# Designing a Minibinder for a Streptomyces Peptidase Inhibitor

The target was a peptidase inhibitor family I36 protein from Streptomyces.

Target sequence: MTVGQADAEPASPAAGWDRCPAGNFCIFDGPDGTGGMAWFRSGSADLRGQGMDNRTTSYWNRSSSTFTMYDGYNYTGEDACITANSGPWTITGHYDNVASSVRATPGRTCPL

Starting binder sequence: SFKNFIKELKKVLEKFADVKIIEETDDNVVLLVTKGGKIANLYVSKEEKMGFFLAEKKLDIDEKEIDKFYRKNGFKILFLVQ

Here is the predicted structure of the unmutated complex.
């Protein structure tokens, strides 16, 4: 079951972090806010709908809500907690290119 | 125990870098990690069983070995560059 609807569009290839609209959680398929971008107020149960499945390499949470990224569809699998108004940051290592769903998780507390 | 996990985590990191615990509460620890003039903070949450390794520039450390240690202990670690 999907709670949030995807509301993102592909961004131009050369744009950086400034493409991320205020009030949104943004994901990028390149480092440092490069590459394709998707952005969300509530999330997506299936990032294939935004062309971002297994592609997230950087992110910026410009929203007032904690977001959670998941490595499975429909908010399943291993997750990563992303604090409200955090980033922008580039992911390296194991969790690069693994996110398959994402949603706002207000009330969740993150370490960073 | 979480304190024992932190003690062992520090030992693993010290194979690659200089490590100091710079903040410690019952639920949260921050480690300062330095290698080759580069600095990172590793934020660890007991409750979330999660670590965030945040650096301004990527350090020359074995992220795969550190990730493996975390996962063996039921924790997750996200490596981030600003």
């Amino acid at each position: 079951m999907t709670v949030g609807q995807a509301d993102a569009e592909p961004a131009s290839p050369a744009a950086g972090w400034d493409r991320c609209p205020a009030g949104n959680f943004c994901i990028f398929d390149g480092p440092d806010g490069t590459g394709g971008m998707a952005w969300f107020r509530s999330g997506s149960a299936d990032l294939r709908g935004q062309g971002m499945d297994n592609r997230t390499t950087s992110y910026w949470n410009r929203s007032s809500s904690t977001f959670t990224m998941y490595d499975g569809y429909n908010y399943t699998g291993e997750d990563a907690c992303i604090t409200a108004n955090s980033g922008p940051w580039t992911i390296t290592g194991h969790y690069d290119n693994v996110a398959s769903s994402v949603r706002a998780t207000p009330g969740r507390t993150c370490p960073l | 125990s979480f304190k024992n996990f932190i003690k062992e985590l520090k030992k693993v990191l010290e194979k690659f870098a200089d490590v100091k615990i710079i903040e410690e509460t019952d639920d949260n620890v921050v480690l300062l990690v330095t290698k080759g003039g580069k600095i990172a903070n590793l934020y660890v949450s007991k409750e979330e069983k999660m670590g965030f390794f945040l650096a301004e520039k990527k350090l020359d450390i074995d992220e795969k070995e550190i990730d493996k240690f975390y996962r063996k202990n039921g924790f997750k670690i996200l490596f981030l560059v600003q």

Every structure and binding outcome described here was computed, and none was measured.

## Variant 1: D67T

Asp67, in the binder's second helix, rested against target His94 and was swapped for threonine. In predicted binding, the D67T variant outperformed the starting design.

Thr67 kept the packing and added a hydrogen bond to His94, while binder Arg71 lost its own bond to that histidine. Binder Met50 and Phe52 also reached target Cys81. A compact, neutral hydroxyl side chain may suit His94 better than a carboxylate. D67T was carried forward into the parent sequence, the design on which further swaps were made.

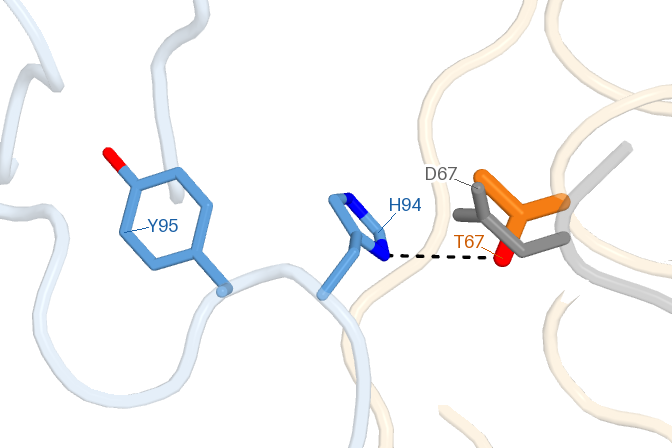
D67T beside target His94 and Tyr95, with the old side chain in gray, the new one in orange and target residues in blue. Here and below, any dashes link polar atoms that lie close in one sampled model; the discussion ignores those that don't recur across predictions.

## Variant 2: R71H

Binder Arg71, in the same helix, formed a salt bridge with target Glu78. Per the model, R71H probably impaired recognition of the target.

His71 touched target His94 and hydrogen-bonded to Tyr95, but the salt bridge was gone. The new contacts of this shorter, mostly neutral residue apparently could not replace the charge pair. Arg71 stayed.

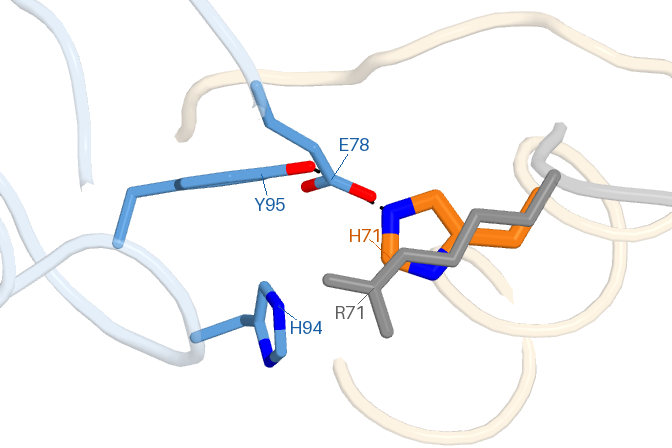
R71H with target Glu78, His94 and Tyr95.

## Variant 3: V81W

Val81, in the binder's fifth strand, shared a backbone hydrogen bond with target Thr90. Compared with the parent sequence, the binder carrying V81W showed a large loss of predicted affinity.

The complex could not be modelled reliably, leaving no contacts to interpret. Valine favors strand geometry, and a bulky indole may have disturbed the pairing between the chains. The swap was dropped.

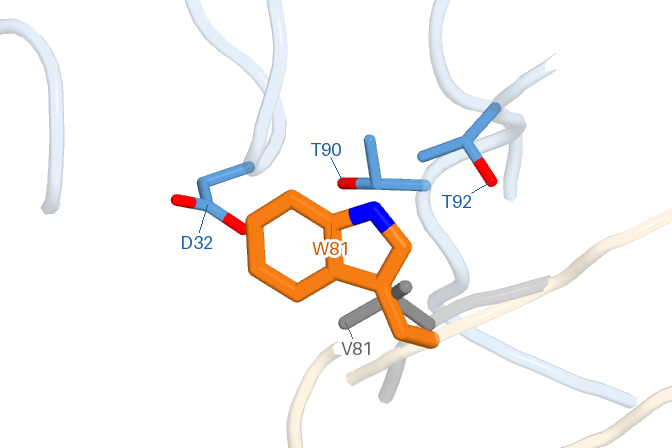
V81W with target Asp32, Thr90 and Thr92.

## Variant 4: F79Q

Binder Phe79, also in the fifth strand, lay against target Thr92 and paired with its backbone. Modelled in complex with the target, the F79Q variant was seemingly a weaker binder than the parent sequence.

Gln79 preserved the backbone bond but packed against target Gly93 instead, and binder Glu63 lost its hydrogen bonds to Thr92 and Gly93. The ring may have helped seat this target loop, and Phe79 was retained.

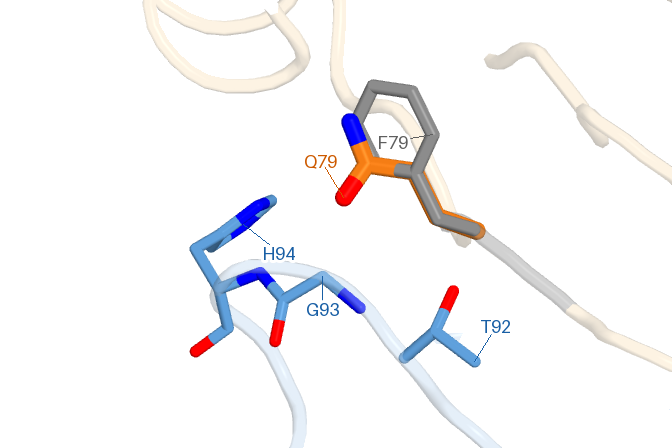
F79Q with target Thr92, Gly93 and His94.

## Variant 5: V81H

Histidine next replaced binder Val81, the backbone partner of target Thr90. With V81H in place, predicted binding fell steeply.

His81 kept the backbone bond and added packing against Thr90. Farther away, however, binder Tyr43 parted from target Pro111, and binder Met50 from target Asp79 and Cys81. Accommodating the ring may have shifted the binder at the expense of those contacts. Valine remained.

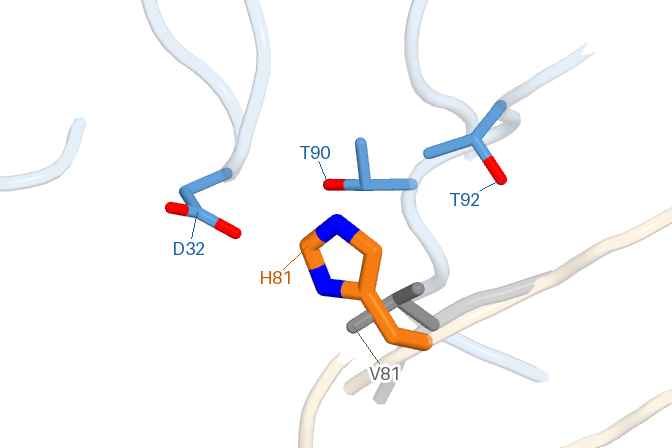
V81H with target Asp32, Thr90 and Thr92.

## Variant 6: L54Y

Leu54, in the binder's fourth strand, made hydrophobic contact with target Trp89 and Leu112. Predicted affinity after L54Y stood far below that of the parent sequence.

Tyr54 touched the same partners, but binder Tyr43 lost target Pro111, and binder Met50 lost target Asp79 and Cys81. The larger, flatter side chain plausibly held the neighboring surfaces apart. The swap was discarded.

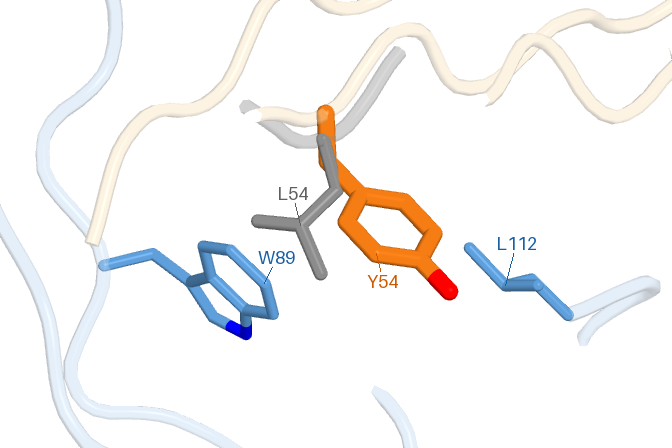
L54Y with target Trp89 and Leu112.

## Variant 7: L54F

Binder Leu54, against target Trp89 and Leu112, was then swapped for phenylalanine, which lacks tyrosine's hydroxyl. In computed binding, the L54F variant underperformed the parent sequence by a wide margin.

Phe54 retained both partners, yet the same contacts of binder Tyr43 and Met50 disappeared. This suggested that the ring itself, more than the hydroxyl, was the problem. Leu54 was kept.

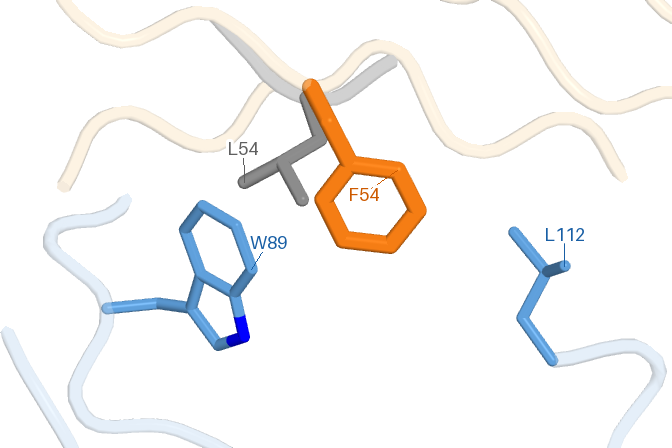
L54F with target Trp89 and Leu112.

## Variant 8: L80F

Leu80, in the binder's fifth strand, nestled against target Tyr59, Trp89 and Ile91. According to the model, L80F probably impaired recognition severely.

No dependable binding arrangement emerged. Leu80 lay between two binder residues that paired with the target's backbone, so extra bulk there could have pushed the strands apart. The parent sequence was unchanged.

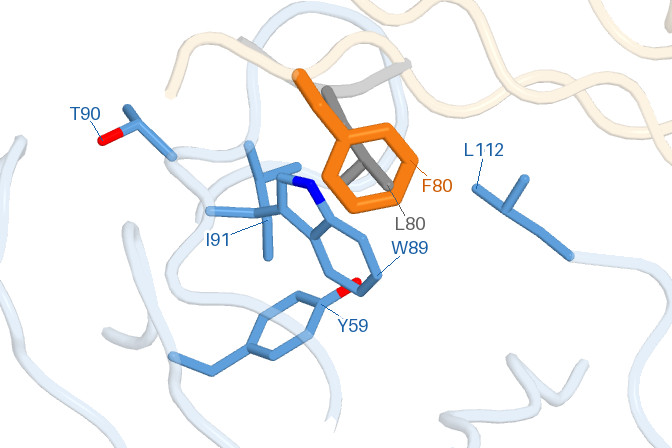
L80F with target Tyr59, Trp89, Thr90, Ile91 and Leu112.

## Variant 9: V81Q

Flexible, polar glutamine replaced binder Val81 opposite target Thr90. Relative to the parent sequence, the binder carrying V81Q showed a loss of expected affinity.

Gln81 held the backbone bond and touched target Thr92, but binder Glu63 lost its hydrogen bonds to that loop. The penalty was milder than with either ring. All three replacements lacked valine's small, beta-branched shape, which may have steadied the strand. Val81 stayed.

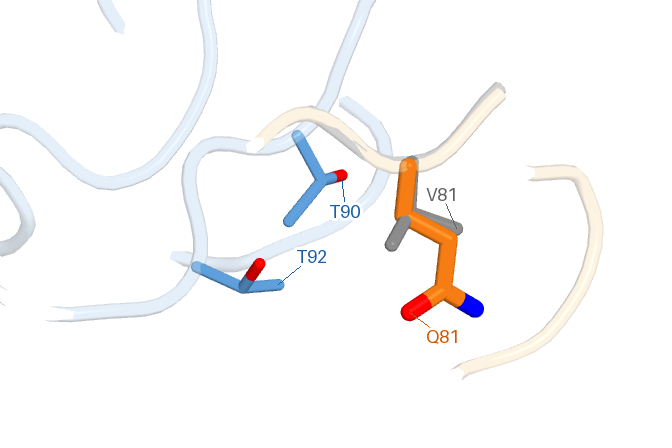
V81Q with target Thr90 and Thr92.

## Variant 10: L80W

Tryptophan took the place of binder Leu80 on the hydrophobic patch of target Tyr59, Trp89 and Ile91. As modelled, the L80W variant appeared to be a much weaker binder than the parent sequence.

As with phenylalanine, the binder could not be placed with confidence. The patch probably had room for leucine but not for a rigid aromatic group, and the swap was set aside.

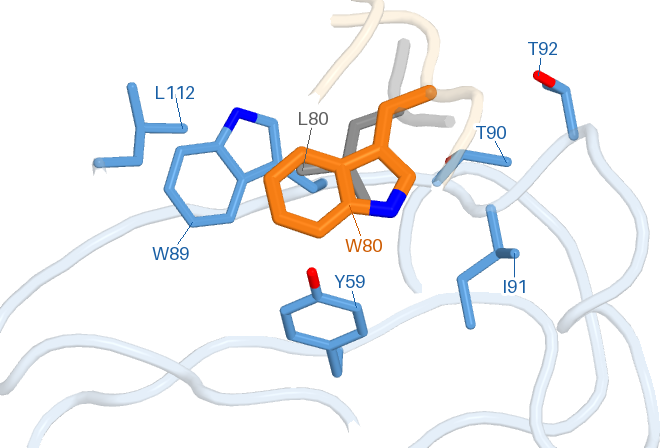
L80W with target residues including Tyr59, Trp89 and Ile91.

## Variant 11: F79I

Binder Phe79, which both packed against and hydrogen-bonded to target Thr92, was swapped for isoleucine. With F79I in place, computed binding dropped sharply.

Ile79 kept only the backbone bond, and binder Met50 and Phe52 both lost target Cys81. Hydrophobicity and strand preference were apparently not enough, and the reach of the ring may have mattered. Phe79 remained.

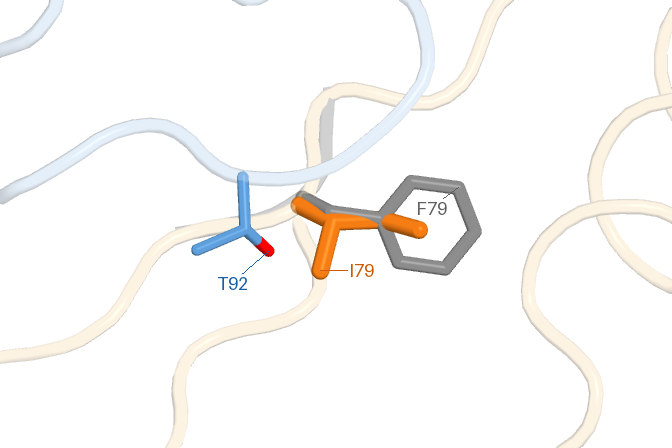
F79I with target Thr92.

## Variant 12: L78A

Leu78, in the binder's fifth strand, contacted target Ile91 and Tyr95. Predicted affinity after L78A stood about level with that of the parent sequence.

Ala78 touched only Tyr95, and packing around target Cys81 was lost. Meanwhile, binder Lys76 gained a hydrogen bond to the backbone of target Asp79, and binder Val81 settled against target Thr90 and Thr92. These changes may have balanced out. With no clear advantage, the swap was not adopted.

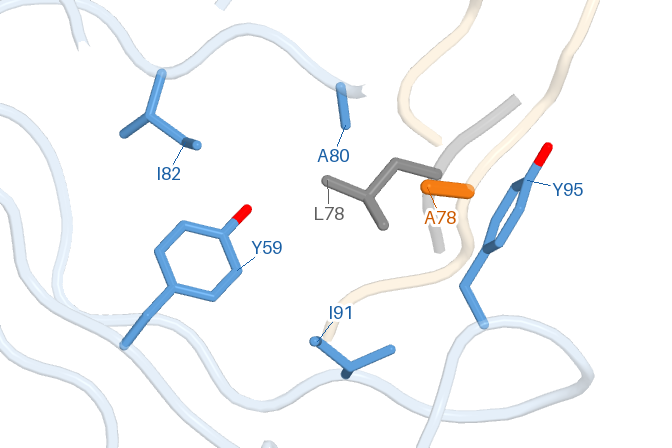
L78A with target Tyr59, Ala80, Ile82, Ile91 and Tyr95.

## Variant 13: E48Y

Glu48, in a binder loop, formed a salt bridge with target Arg108. The E48Y variant's predicted binding fell far short of that of the parent sequence.

The model offered no trustworthy complex. Loss of the negative charge facing Arg108 was a likely cause, although tyrosine's bulk could also have contributed. Glu48 was retained.

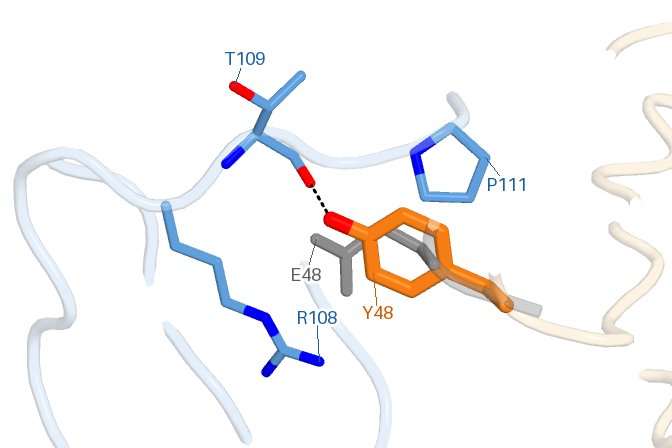
E48Y with target Arg108, Thr109 and Pro111.

## Variant 14: E63K

Glu63, in the binder's second helix, hydrogen-bonded to target Thr92 and the backbone of Gly93. Per the model, the charge reversal E63K probably enhanced recognition of the target.

Lys63 gave up both bonds and simply lay against Thr92, while a salt bridge appeared between binder Lys57 and target Asp32. The benefit may therefore have been indirect, depending on the binder's overall charge or seating. E63K joined D67T in the parent sequence.

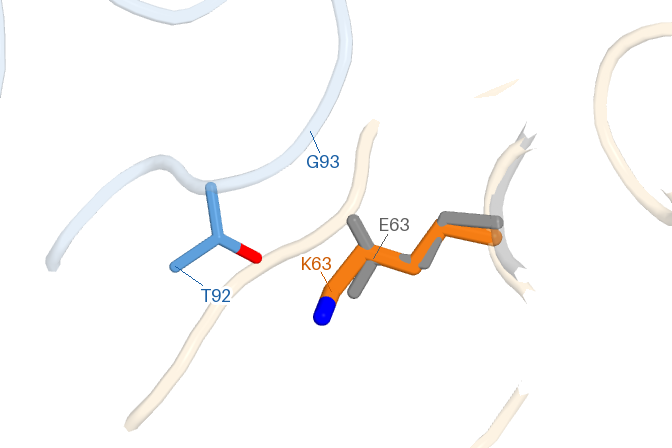
E63K with target Thr92 and Gly93.

## Variant 15: K63W

The binder's new Lys63, resting on target Thr92, was swapped for tryptophan. Against the updated parent sequence, the binder carrying K63W showed a large loss of modelled affinity.

Trp63 packed against target Gly93 and His94 instead. The backbone of binder Ile77 gained a hydrogen bond to His94, but the bridge from binder Lys57 to target Asp32 vanished. The indole may have shifted the helix along this loop. Lys63 stayed.

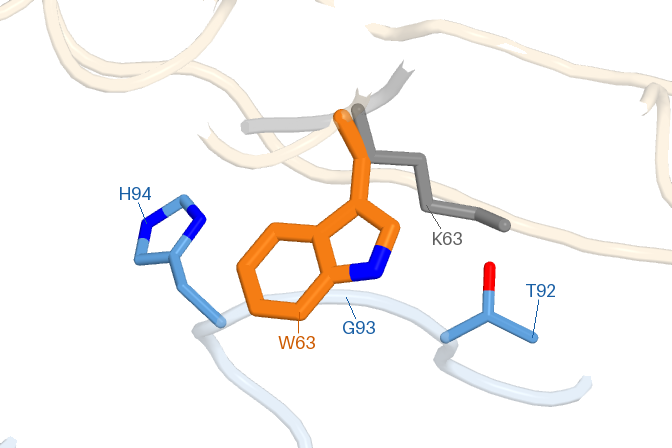
K63W with target Thr92, Gly93 and His94.

## Variant 16: F52E

Phe52, in the binder's fourth strand, packed against target Cys81, Pro111 and Leu112. In the modelled complex, the F52E variant was seemingly a stronger binder than the parent sequence.

Glu52 lost Cys81 but still touched Pro111 and Leu112, and it added a hydrogen bond to the backbone of Leu112. Its methylene groups probably preserved enough packing while its carboxylate engaged the target's C-terminal segment in a way the ring could not. F52E was carried forward.

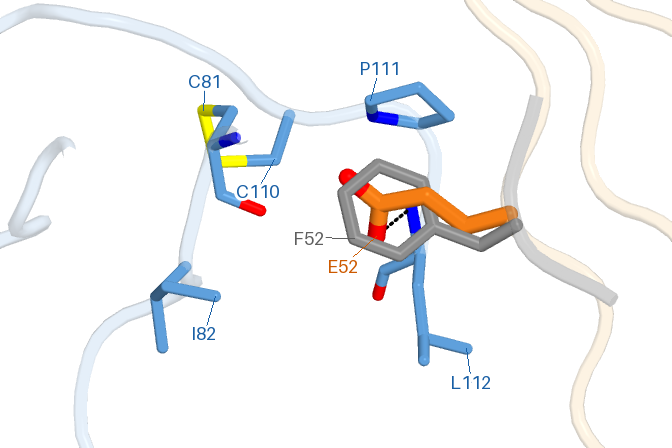
F52E with target Cys81, Ile82, Cys110, Pro111 and Leu112.

## Variant 17: K63E

With Glu52 now in the binder, Lys63, lying against target Thr92, was returned to glutamate. With K63E in place, predicted binding stayed roughly level.

The hydrogen bonds to target Thr92 and Gly93 returned, and the bridge between binder Lys57 and target Asp32 disappeared. Lysine's earlier advantage thus seemed to depend on the surrounding sequence, though the contacts did not explain why. The parent sequence kept Lys63.

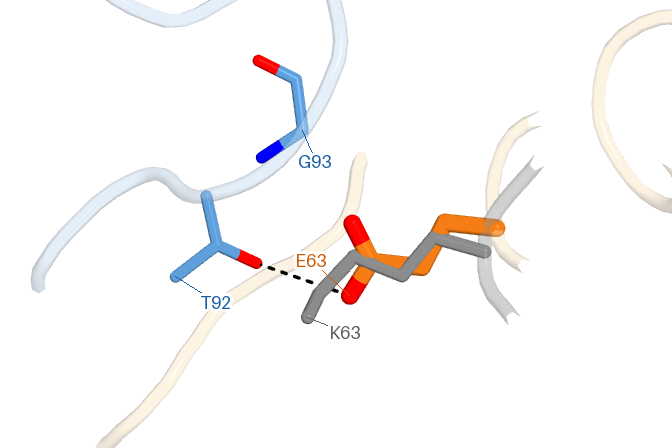
K63E with target Thr92 and Gly93.

## The final design and the target's preferences

The best design combined D67T, E63K and F52E, and its predicted binding was far better than that of the starting design.

Final binder sequence: SFKNFIKELKKVLEKFADVKIIEETDDNVVLLVTKGGKIANLYVSKEEKMGEFLAEKKLDIDKKEITKFYRKNGFKILFLVQ

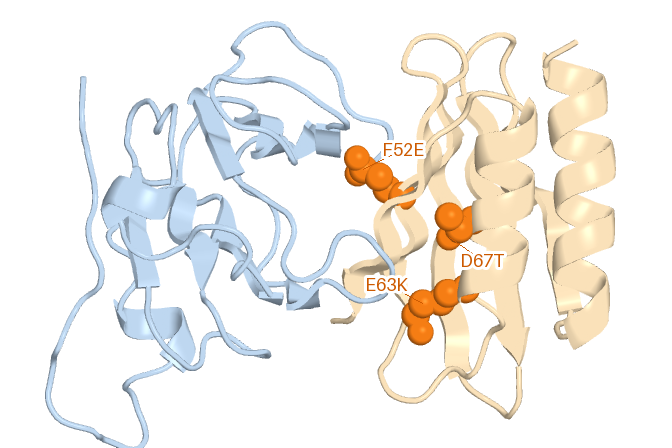
The final complex, with the target in pale blue, the binder in pale orange and side chains that differ from the start as orange spheres.

The predictions favored a binder strand that paired with the backbone of target Thr90 and Thr92, with compact valine at binder position 81 and phenylalanine at 79. They also favored leucine at 80, against target Tyr59, Trp89 and Ile91, and at 54, against target Trp89 and Leu112. Binder position 78 was more forgiving and accepted alanine.

Around this core, the models preferred charge pairs from binder Glu48 to target Arg108 and from binder Arg71 to target Glu78. A small, neutral threonine at binder position 67 suited target His94, and glutamate at 52 offered both packing and a hydrogen bond to target Leu112. Binder position 63 took either flexible charged residue, lysine or glutamate, once Glu52 was present.

The swaps to avoid, by these predictions, were aromatic rings at binder positions 54, 80 and 81, tryptophan at 63, glutamine at 81, and those that removed the ring of Phe79 or the charge of Glu48 or Arg71.